User: The target is ribosomal protein S18-alanine N-acetyltransferase from Pseudomonadota: MAHTVRPASPVDASGLAAIDTRVNISPWTETQFAAACAGGEGNHAWALVVEEDGRLEGFVVVSQVLDEATLLSIAIAPPQQRRGLGRLLLSAALARAQRDGAQRCLLEVRETNVAARRLYTENGFALDGVRKNYYPCEGGREDAVLMSKELKGTANECA

The starting design is a 63-residue minibinder: RSKRLDKIIKKAKRYIAHYKKEYPTYSDDTLINMVMHQMRYYVYDLSEEDKDEVREELRKALQ

Where do they meet?

Model: The binder's first helix lies along the target's Val65, Leu66, Asp67 and Glu68, reaching toward the loop around Gly42. Its second helix and the following loop face target strands bearing Arg104, Leu106, Glu108 and Leu146. All structures and binding effects here are computed, not measured.

User: The first candidate mutates the binder's arginine 4 to lysine, isoleucine 16 to leucine, tyrosine 19 to phenylalanine and valine 43 to isoleucine. What happens?

Model: Of these, only Tyr19 has a steady contact, with target Val65. The set is predicted to be neutral and is not kept. Phe19 preserves that contact, so the hydroxyl seems dispensable here.

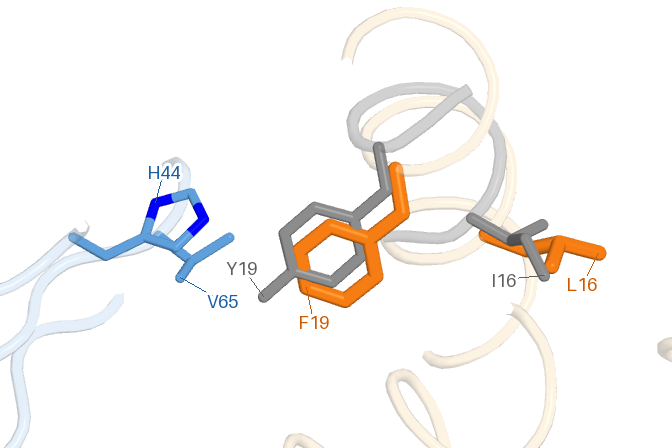
Tyrosine 19 to phenylalanine and isoleucine 16 to leucine near target His44 and Val65, with old side chains gray, new ones orange and target residues blue. The close-ups each come from a single predicted structure, whose polar contacts are dashed; the text goes by what most predictions agree on, which may be fewer bonds.

User: What about tyrosine 42 to phenylalanine?

Model: This loop tyrosine hydrogen-bonds to target Glu68 and Arg104 and rests against Glu68 and Leu106. The mutation is predicted to destabilize the complex, and the binder can no longer be placed reliably. Only the hydroxyl is removed, so its bonds to those charged side chains probably anchor the loop.

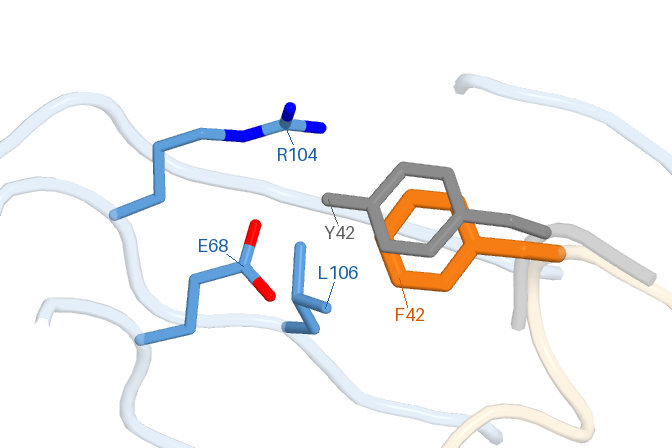
Tyrosine 42 to phenylalanine, with target Glu68, Arg104 and Leu106.

User: And lysine 11 to aspartate, tyrosine 15 to phenylalanine and tyrosine 19 to valine?

Model: In the first helix, Lys11 forms a salt bridge with target Glu68, Tyr15 hydrogen-bonds to it, and both tyrosines touch target Val65. Predicted affinity decreases, and the binding geometry becomes uncertain. An aspartate facing a glutamate could be repulsive, though the three mutations are not separated.

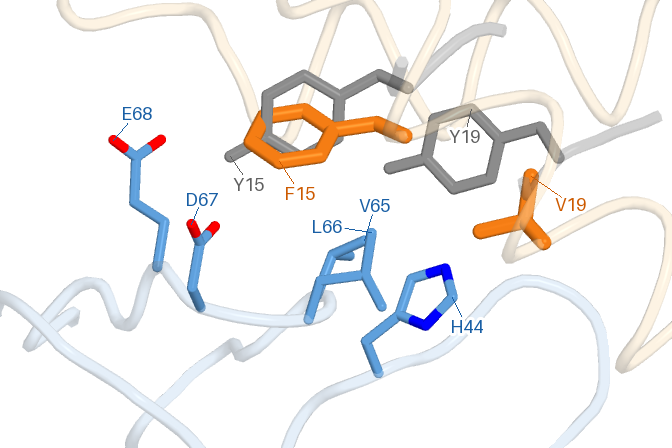
Tyrosine 15 to phenylalanine and tyrosine 19 to valine, with target Val65, Leu66 and Glu68.

User: How does tyrosine 41 to histidine fare?

Model: Tyr41, in the loop, lies against target Leu106, Asp128 and Leu146 and hydrogen-bonds to Asp128. The mutation is predicted to be beneficial, making this the running best. His41 keeps both leucine contacts and hydrogen-bonds to target Glu108 and the Leu107 backbone, although binder Tyr42 leaves Leu106. A shorter ring may settle more easily against this strand.

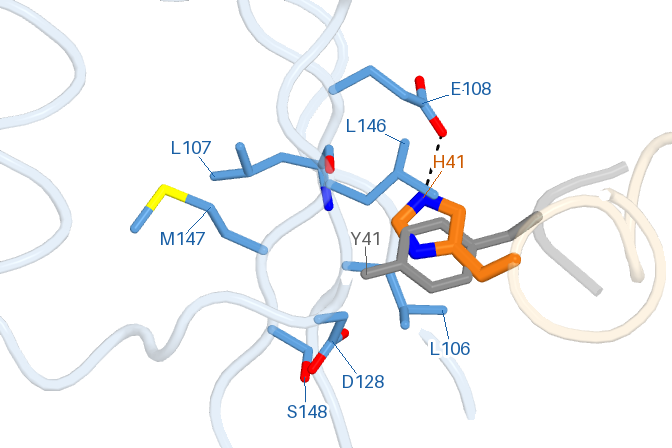
Tyrosine 41 to histidine, with target Leu106, Leu107, Glu108, Asp128 and Leu146.

User: With His41 in place, what does tyrosine 23 to phenylalanine do?

Model: Tyr23 follows the first helix, touching target Gly42 and hydrogen-bonding to its backbone. The mutation is predicted to be harmless, and the running best stands. Phe23 still touches Gly42, and binder Glu22 now leans on target His44. The lost bond apparently matters little.

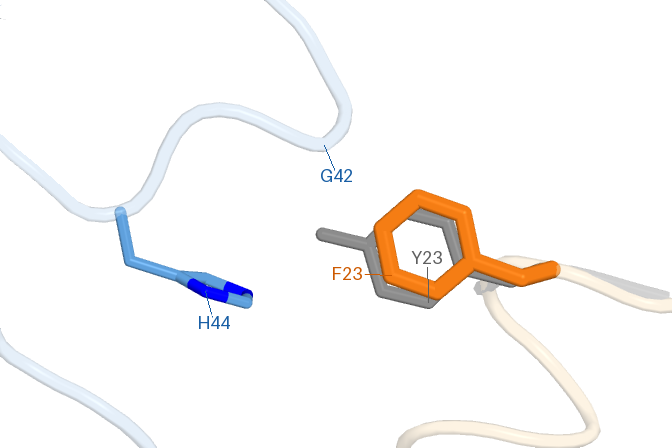
Tyrosine 23 to phenylalanine, with target Gly42 and His44.

User: And tyrosine 15 to lysine?

Model: Tyr15 covers target Val65 and Leu66 while bonding to Glu68. This candidate scores below the running best. Lys15 makes a salt bridge with Glu68 but abandons both nonpolar residues, suggesting that a charge pair cannot replace the ring's cover.

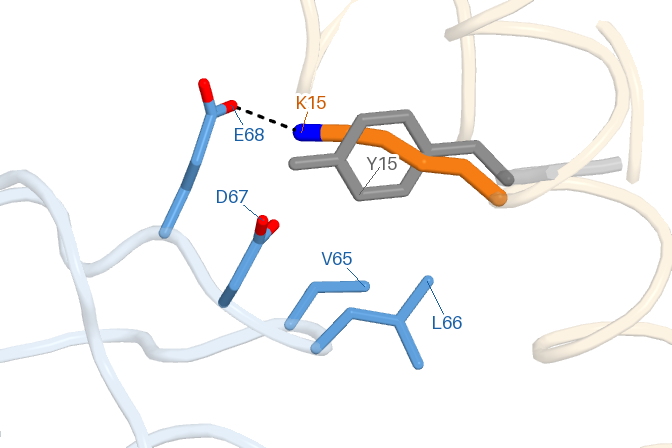
Tyrosine 15 to lysine, with target Val65, Leu66 and Glu68.

User: What about glutamine 38 to arginine?

Model: Gln38, in the second helix, rests against target Val65. Predicted affinity is about unchanged, so the mutation is not kept. Arg38 retains Val65 and adds hydrogen bonds to target Ser63 and the Ser63 and Glu68 backbones, while binder His41 loses some contact with target Glu108. The gains may be offset by the cost of burying a charge.

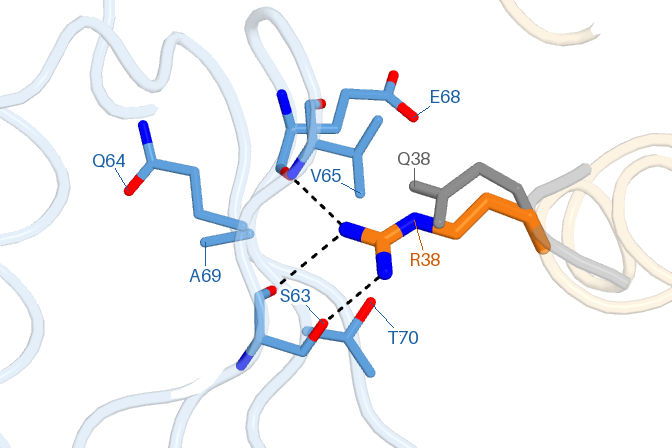
Glutamine 38 to arginine, with target Ser63, Val65 and Glu68.

User: And tyrosine 23 to leucine?

Model: This again replaces the ring that touches and bonds to target Gly42. It is predicted to be neutral, leaving the running best as it is. Leu23 still meets Gly42, and binder Tyr19 picks up target His44, so position 23 seems not to need a ring.

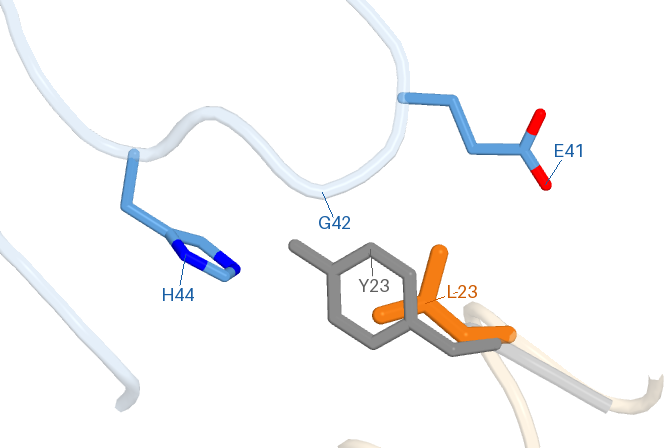
Tyrosine 23 to leucine, with target Glu41, Gly42 and His44.

User: How about tyrosine 42 to leucine?

Model: Tyr42 now nestles against target Glu68 and Arg104, hydrogen-bonding to both. The mutation is predicted to be deleterious. Leu42 holds no steady contact, probably because it lacks both the reach and the hydroxyl.

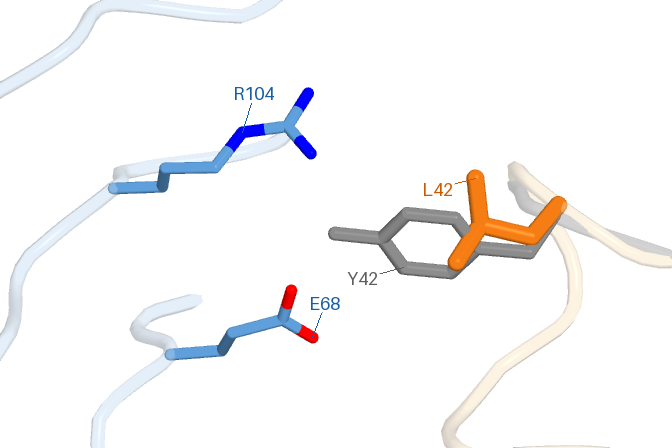
Tyrosine 42 to leucine, with target Glu68 and Arg104.

User: What does tyrosine 15 to phenylalanine do alone?

Model: It removes the hydroxyl bonded to target Glu68 from the ring covering Val65 and Leu66. The candidate scores level with the running best and is not kept. Phe15 touches all three, though binder Tyr23 loses some contact with target Gly42. Together with the lysine result, this suggests the ring is what counts.

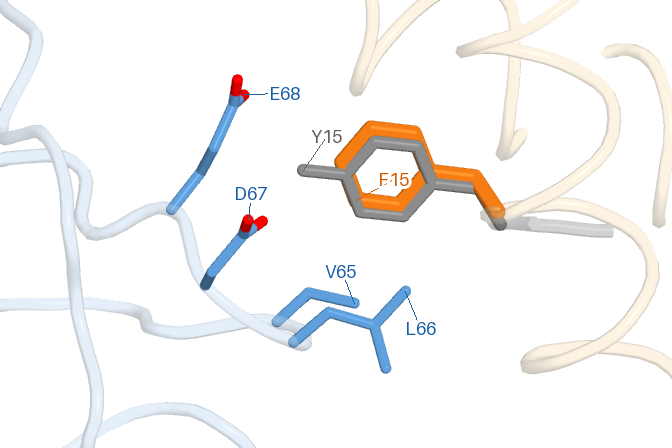
Tyrosine 15 to phenylalanine, with target Val65, Leu66 and Glu68.

User: Suppose tyrosine 23 to leucine, glutamine 38 to arginine and aspartate 52 to glutamate come together?

Model: Tyr23 meets target Gly42, Gln38 meets target Val65, and Asp52, in the third helix, has no steady partner. The combination is predicted to stabilize the complex and becomes the running best. Leu23 shifts to target Glu41, Arg38 bonds to Ser63 and the Glu68 backbone as before, and Glu52 stays off the interface. Binder His18 replaces Tyr19 against target Val65. The first two mutations are each neutral alone, and the contacts do not clearly explain the gain.

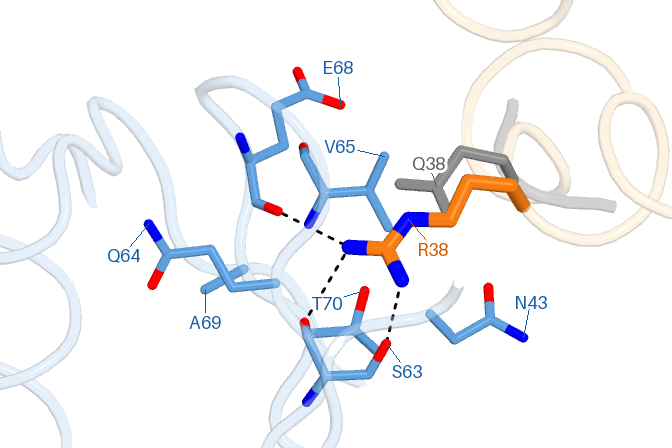
Glutamine 38 to arginine, with target Ser63, Val65, Glu68 and Thr70.

User: From there, what about histidine 18 to isoleucine, glutamate 22 to leucine, arginine 38 to serine and tyrosine 44 to glutamate?

Model: On the target, His18 touches Val65 and Leu66 and bonds to the Gly42 backbone, while Glu22 grazes Gly42 and His44. Arg38 holds Ser63, Val65 and the Glu68 backbone, and Tyr44 lies against Arg131 and Leu146. Predicted affinity decreases sharply, with no dependable placement of the binder. Disturbing several parts of the interface at once is the likely cause.

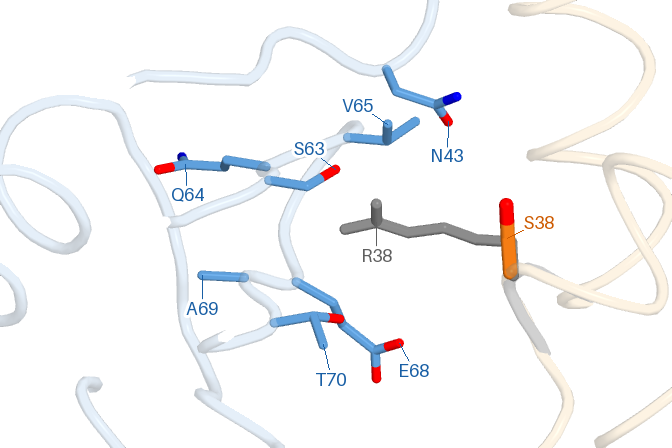
Arginine 38 to serine, laid onto the earlier design's pose, with target Ser63, Val65 and Glu68.

User: And lysine 7 to glutamate, valine 35 to alanine, histidine 41 to phenylalanine and valine 43 to threonine?

Model: Only His41 steadily meets the target, along Leu106, Leu107, Glu108 and Leu146, with hydrogen bonds to Glu108 and the Leu107 backbone. These mutations are predicted to be helpful, and all carry forward in the new running best. Phe41 gives up the bonds but keeps those neighbors and adds target Thr70. Binder Tyr44 gains target Gly129 and a bond to the Asp128 backbone. A nonpolar ring without tyrosine's extra length may suit this leucine-lined patch, but its contribution is not isolated.

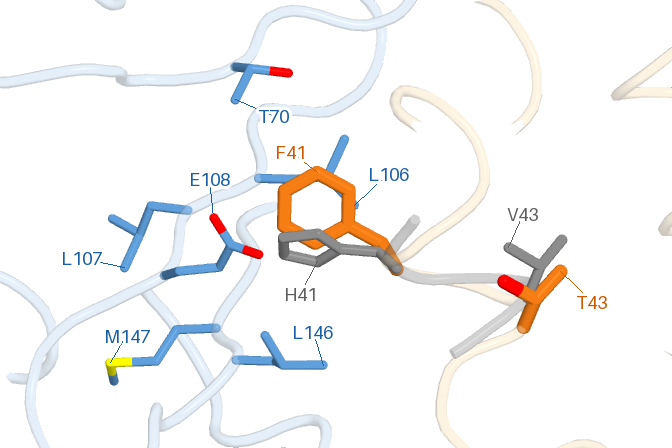
Histidine 41 to phenylalanine and valine 43 to threonine, with target Thr70, Leu106, Glu108 and Leu146.

User: What follows from histidine 18 to phenylalanine, leucine 23 to tyrosine and phenylalanine 41 to arginine?

Model: His18 links the target's Gly42 backbone with Val65 and Leu66, Leu23 skims target Glu41 and Gly42, and Phe41 fills the leucine patch. The candidate scores far below the running best. Phe18 loses the backbone bond, while Tyr23 bonds to target Gly42 and His44. Arg41 forms a salt bridge with target Asp128 but leaves Thr70, Leu107 and Glu108. The new polar contacts may not make up for losing the ring at 41 and the bond at 18.

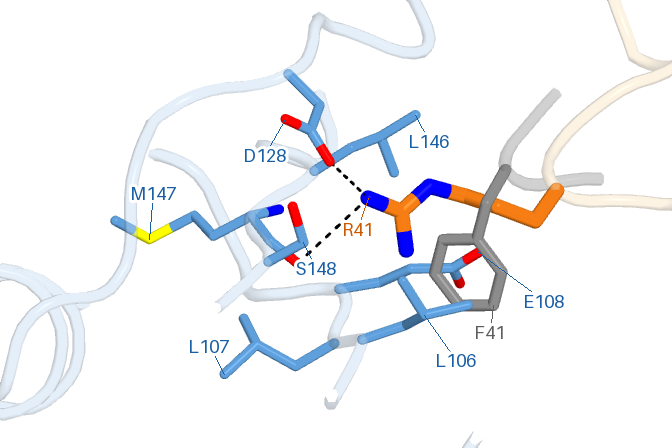
Phenylalanine 41 to arginine, with target Leu106, Glu108, Asp128 and Leu146.

User: How about arginine 14 to glutamine, histidine 18 to phenylalanine, tyrosine 26 to leucine and tyrosine 42 to tryptophan?

Model: Arg14 touches target Leu66 and pairs with Asp67. The other three hydrogen-bond to the target: His18 to Gly42, Tyr26 to Glu41, and Tyr42 to Glu68 and Arg104. The set is predicted to be strongly deleterious. All those polar links disappear, and Trp42 touches only Glu68. Their combined loss probably outweighs a new salt bridge between binder Lys11 and target Asp67.

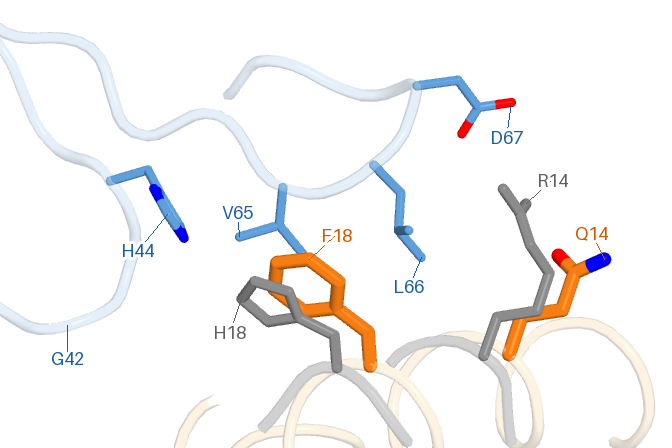
Histidine 18 to phenylalanine and arginine 14 to glutamine, with target Gly42, Val65, Leu66 and Asp67.

User: And arginine 14 to phenylalanine, tyrosine 26 to glutamine and arginine 38 to tryptophan?

Model: Arg14 pairs with target Asp67, Tyr26 bonds to target Glu41, and Arg38 now bonds to target Ser63, Thr70 and the Glu68 backbone. This is predicted to destabilize the complex severely, leaving its arrangement unresolved. Bulky rings probably cannot reproduce the arginines' polar contacts, though no single mutation can be blamed.

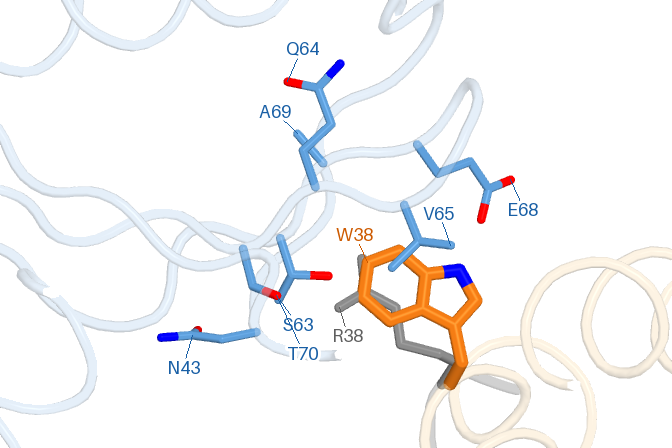
Arginine 38 to tryptophan, with target Ser63, Val65, Glu68 and Thr70.

User: What about glutamate 22 to histidine, methionine 34 to phenylalanine and arginine 40 to asparagine?

Model: Glu22 and Met34 only brush the target loop around Gly42. Arg40, in the second helix, forms a salt bridge with target Glu108, despite the like-charged Arg131 nearby. Predicted affinity falls steeply. His22 and Phe34 make little or no contact, and Asn40 trades the salt bridge for a backbone hydrogen bond with Arg131. Binder His18, Tyr19 and Tyr26 also lose their bonds to target Gly42, Asn43 and Glu41, so the damage may extend well beyond the charge pair.

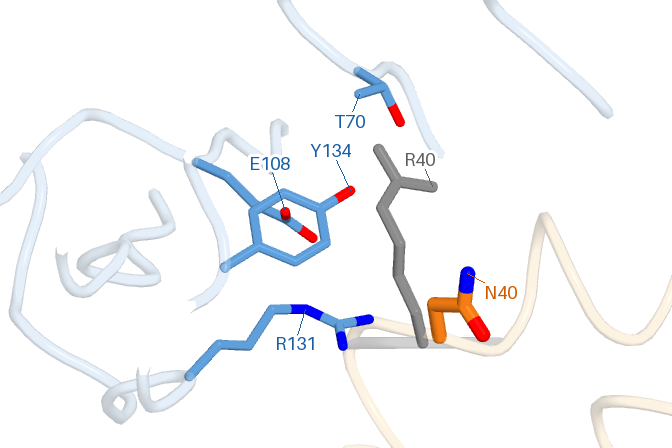
Arginine 40 to asparagine, with target Glu108, Arg131 and Tyr134.

User: And tyrosine 19 to serine, arginine 40 to histidine and tyrosine 44 to phenylalanine?

Model: Tyr19 bonds to target Asn43, and Arg40 pairs with target Glu108. Tyr44 bonds to the target's Asp128 backbone and lies along Gly129, Val130, Arg131 and Leu146. The combination is predicted to be very harmful. Ser19 loses contact, His40 touches Glu108 without a salt bridge, and Phe44 keeps only Arg131 and Leu146. Binder His18, Tyr26 and Arg38 lose hydrogen bonds too, suggesting a general loosening.

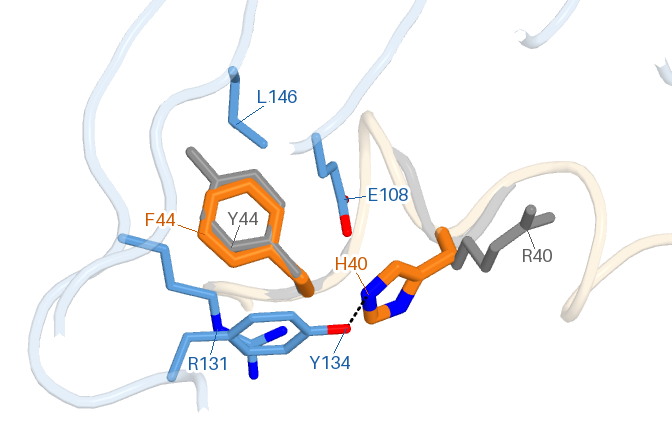
Tyrosine 44 to phenylalanine and arginine 40 to histidine, with the old binder laid onto the new pose beside target Glu108, Arg131 and Leu146.

User: What does lysine 11 to valine do?

Model: Lys11 lies against target Glu68 and forms a salt bridge with it. This mutation alone scores far below the running best, and no trustworthy binding arrangement emerges. Like the earlier aspartate, valine lacks both the length and the positive charge, which points to this salt bridge as an anchor.

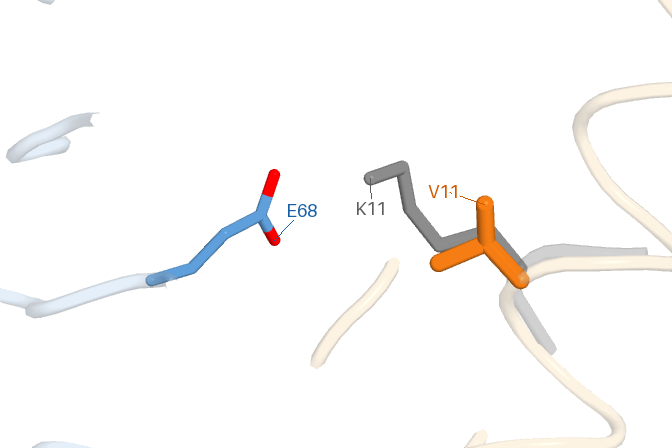
Lysine 11 to valine, laid onto the earlier design's pose, with target Glu68.

User: Which design is best overall?

Model: The one carrying Glu7, Leu23, Ala35, Arg38, Phe41, Thr43 and Glu52, which has a confidently modelled interface and predicted affinity far above the start: RSKRLDEIIKKAKRYIAHYKKELPTYSDDTLINMAMHRMRFYTYDLSEEDKEEVREELRKALQ

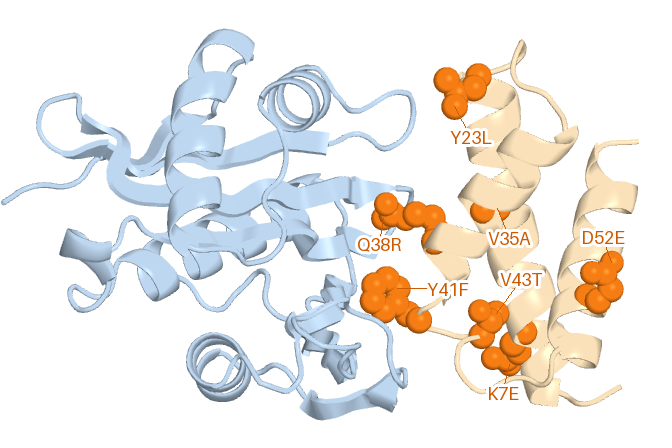
The whole final complex, with the target pale blue, the binder pale orange and side chains that differ from the start as orange spheres.

User: So what does this target want from a binder?

Model: The predictions most clearly favor a long, positive side chain at binder position 11 for target Glu68, and a tyrosine at 42 bridging Glu68 and Arg104. Position 15 wants an aromatic ring over target Val65 and Leu66, with the hydroxyl optional. At 41, they favor a compact ring against target Leu106 and Leu146: histidine scores above tyrosine, and phenylalanine features in the best design.

On evidence from combined mutations only, they favor keeping binder Arg14 and Arg40 for target Asp67 and Glu108, His18, Tyr19 and Tyr26 for the target loop around Gly42, Arg38 near target Ser63, and Tyr44 along the target's Asp128 strand. Position 23 is tolerant.

They disfavor removing the charge at 11, dropping the hydroxyl at 42, and swapping the ring at 15, or probably 41, for a long charged chain, even when it gains a salt bridge.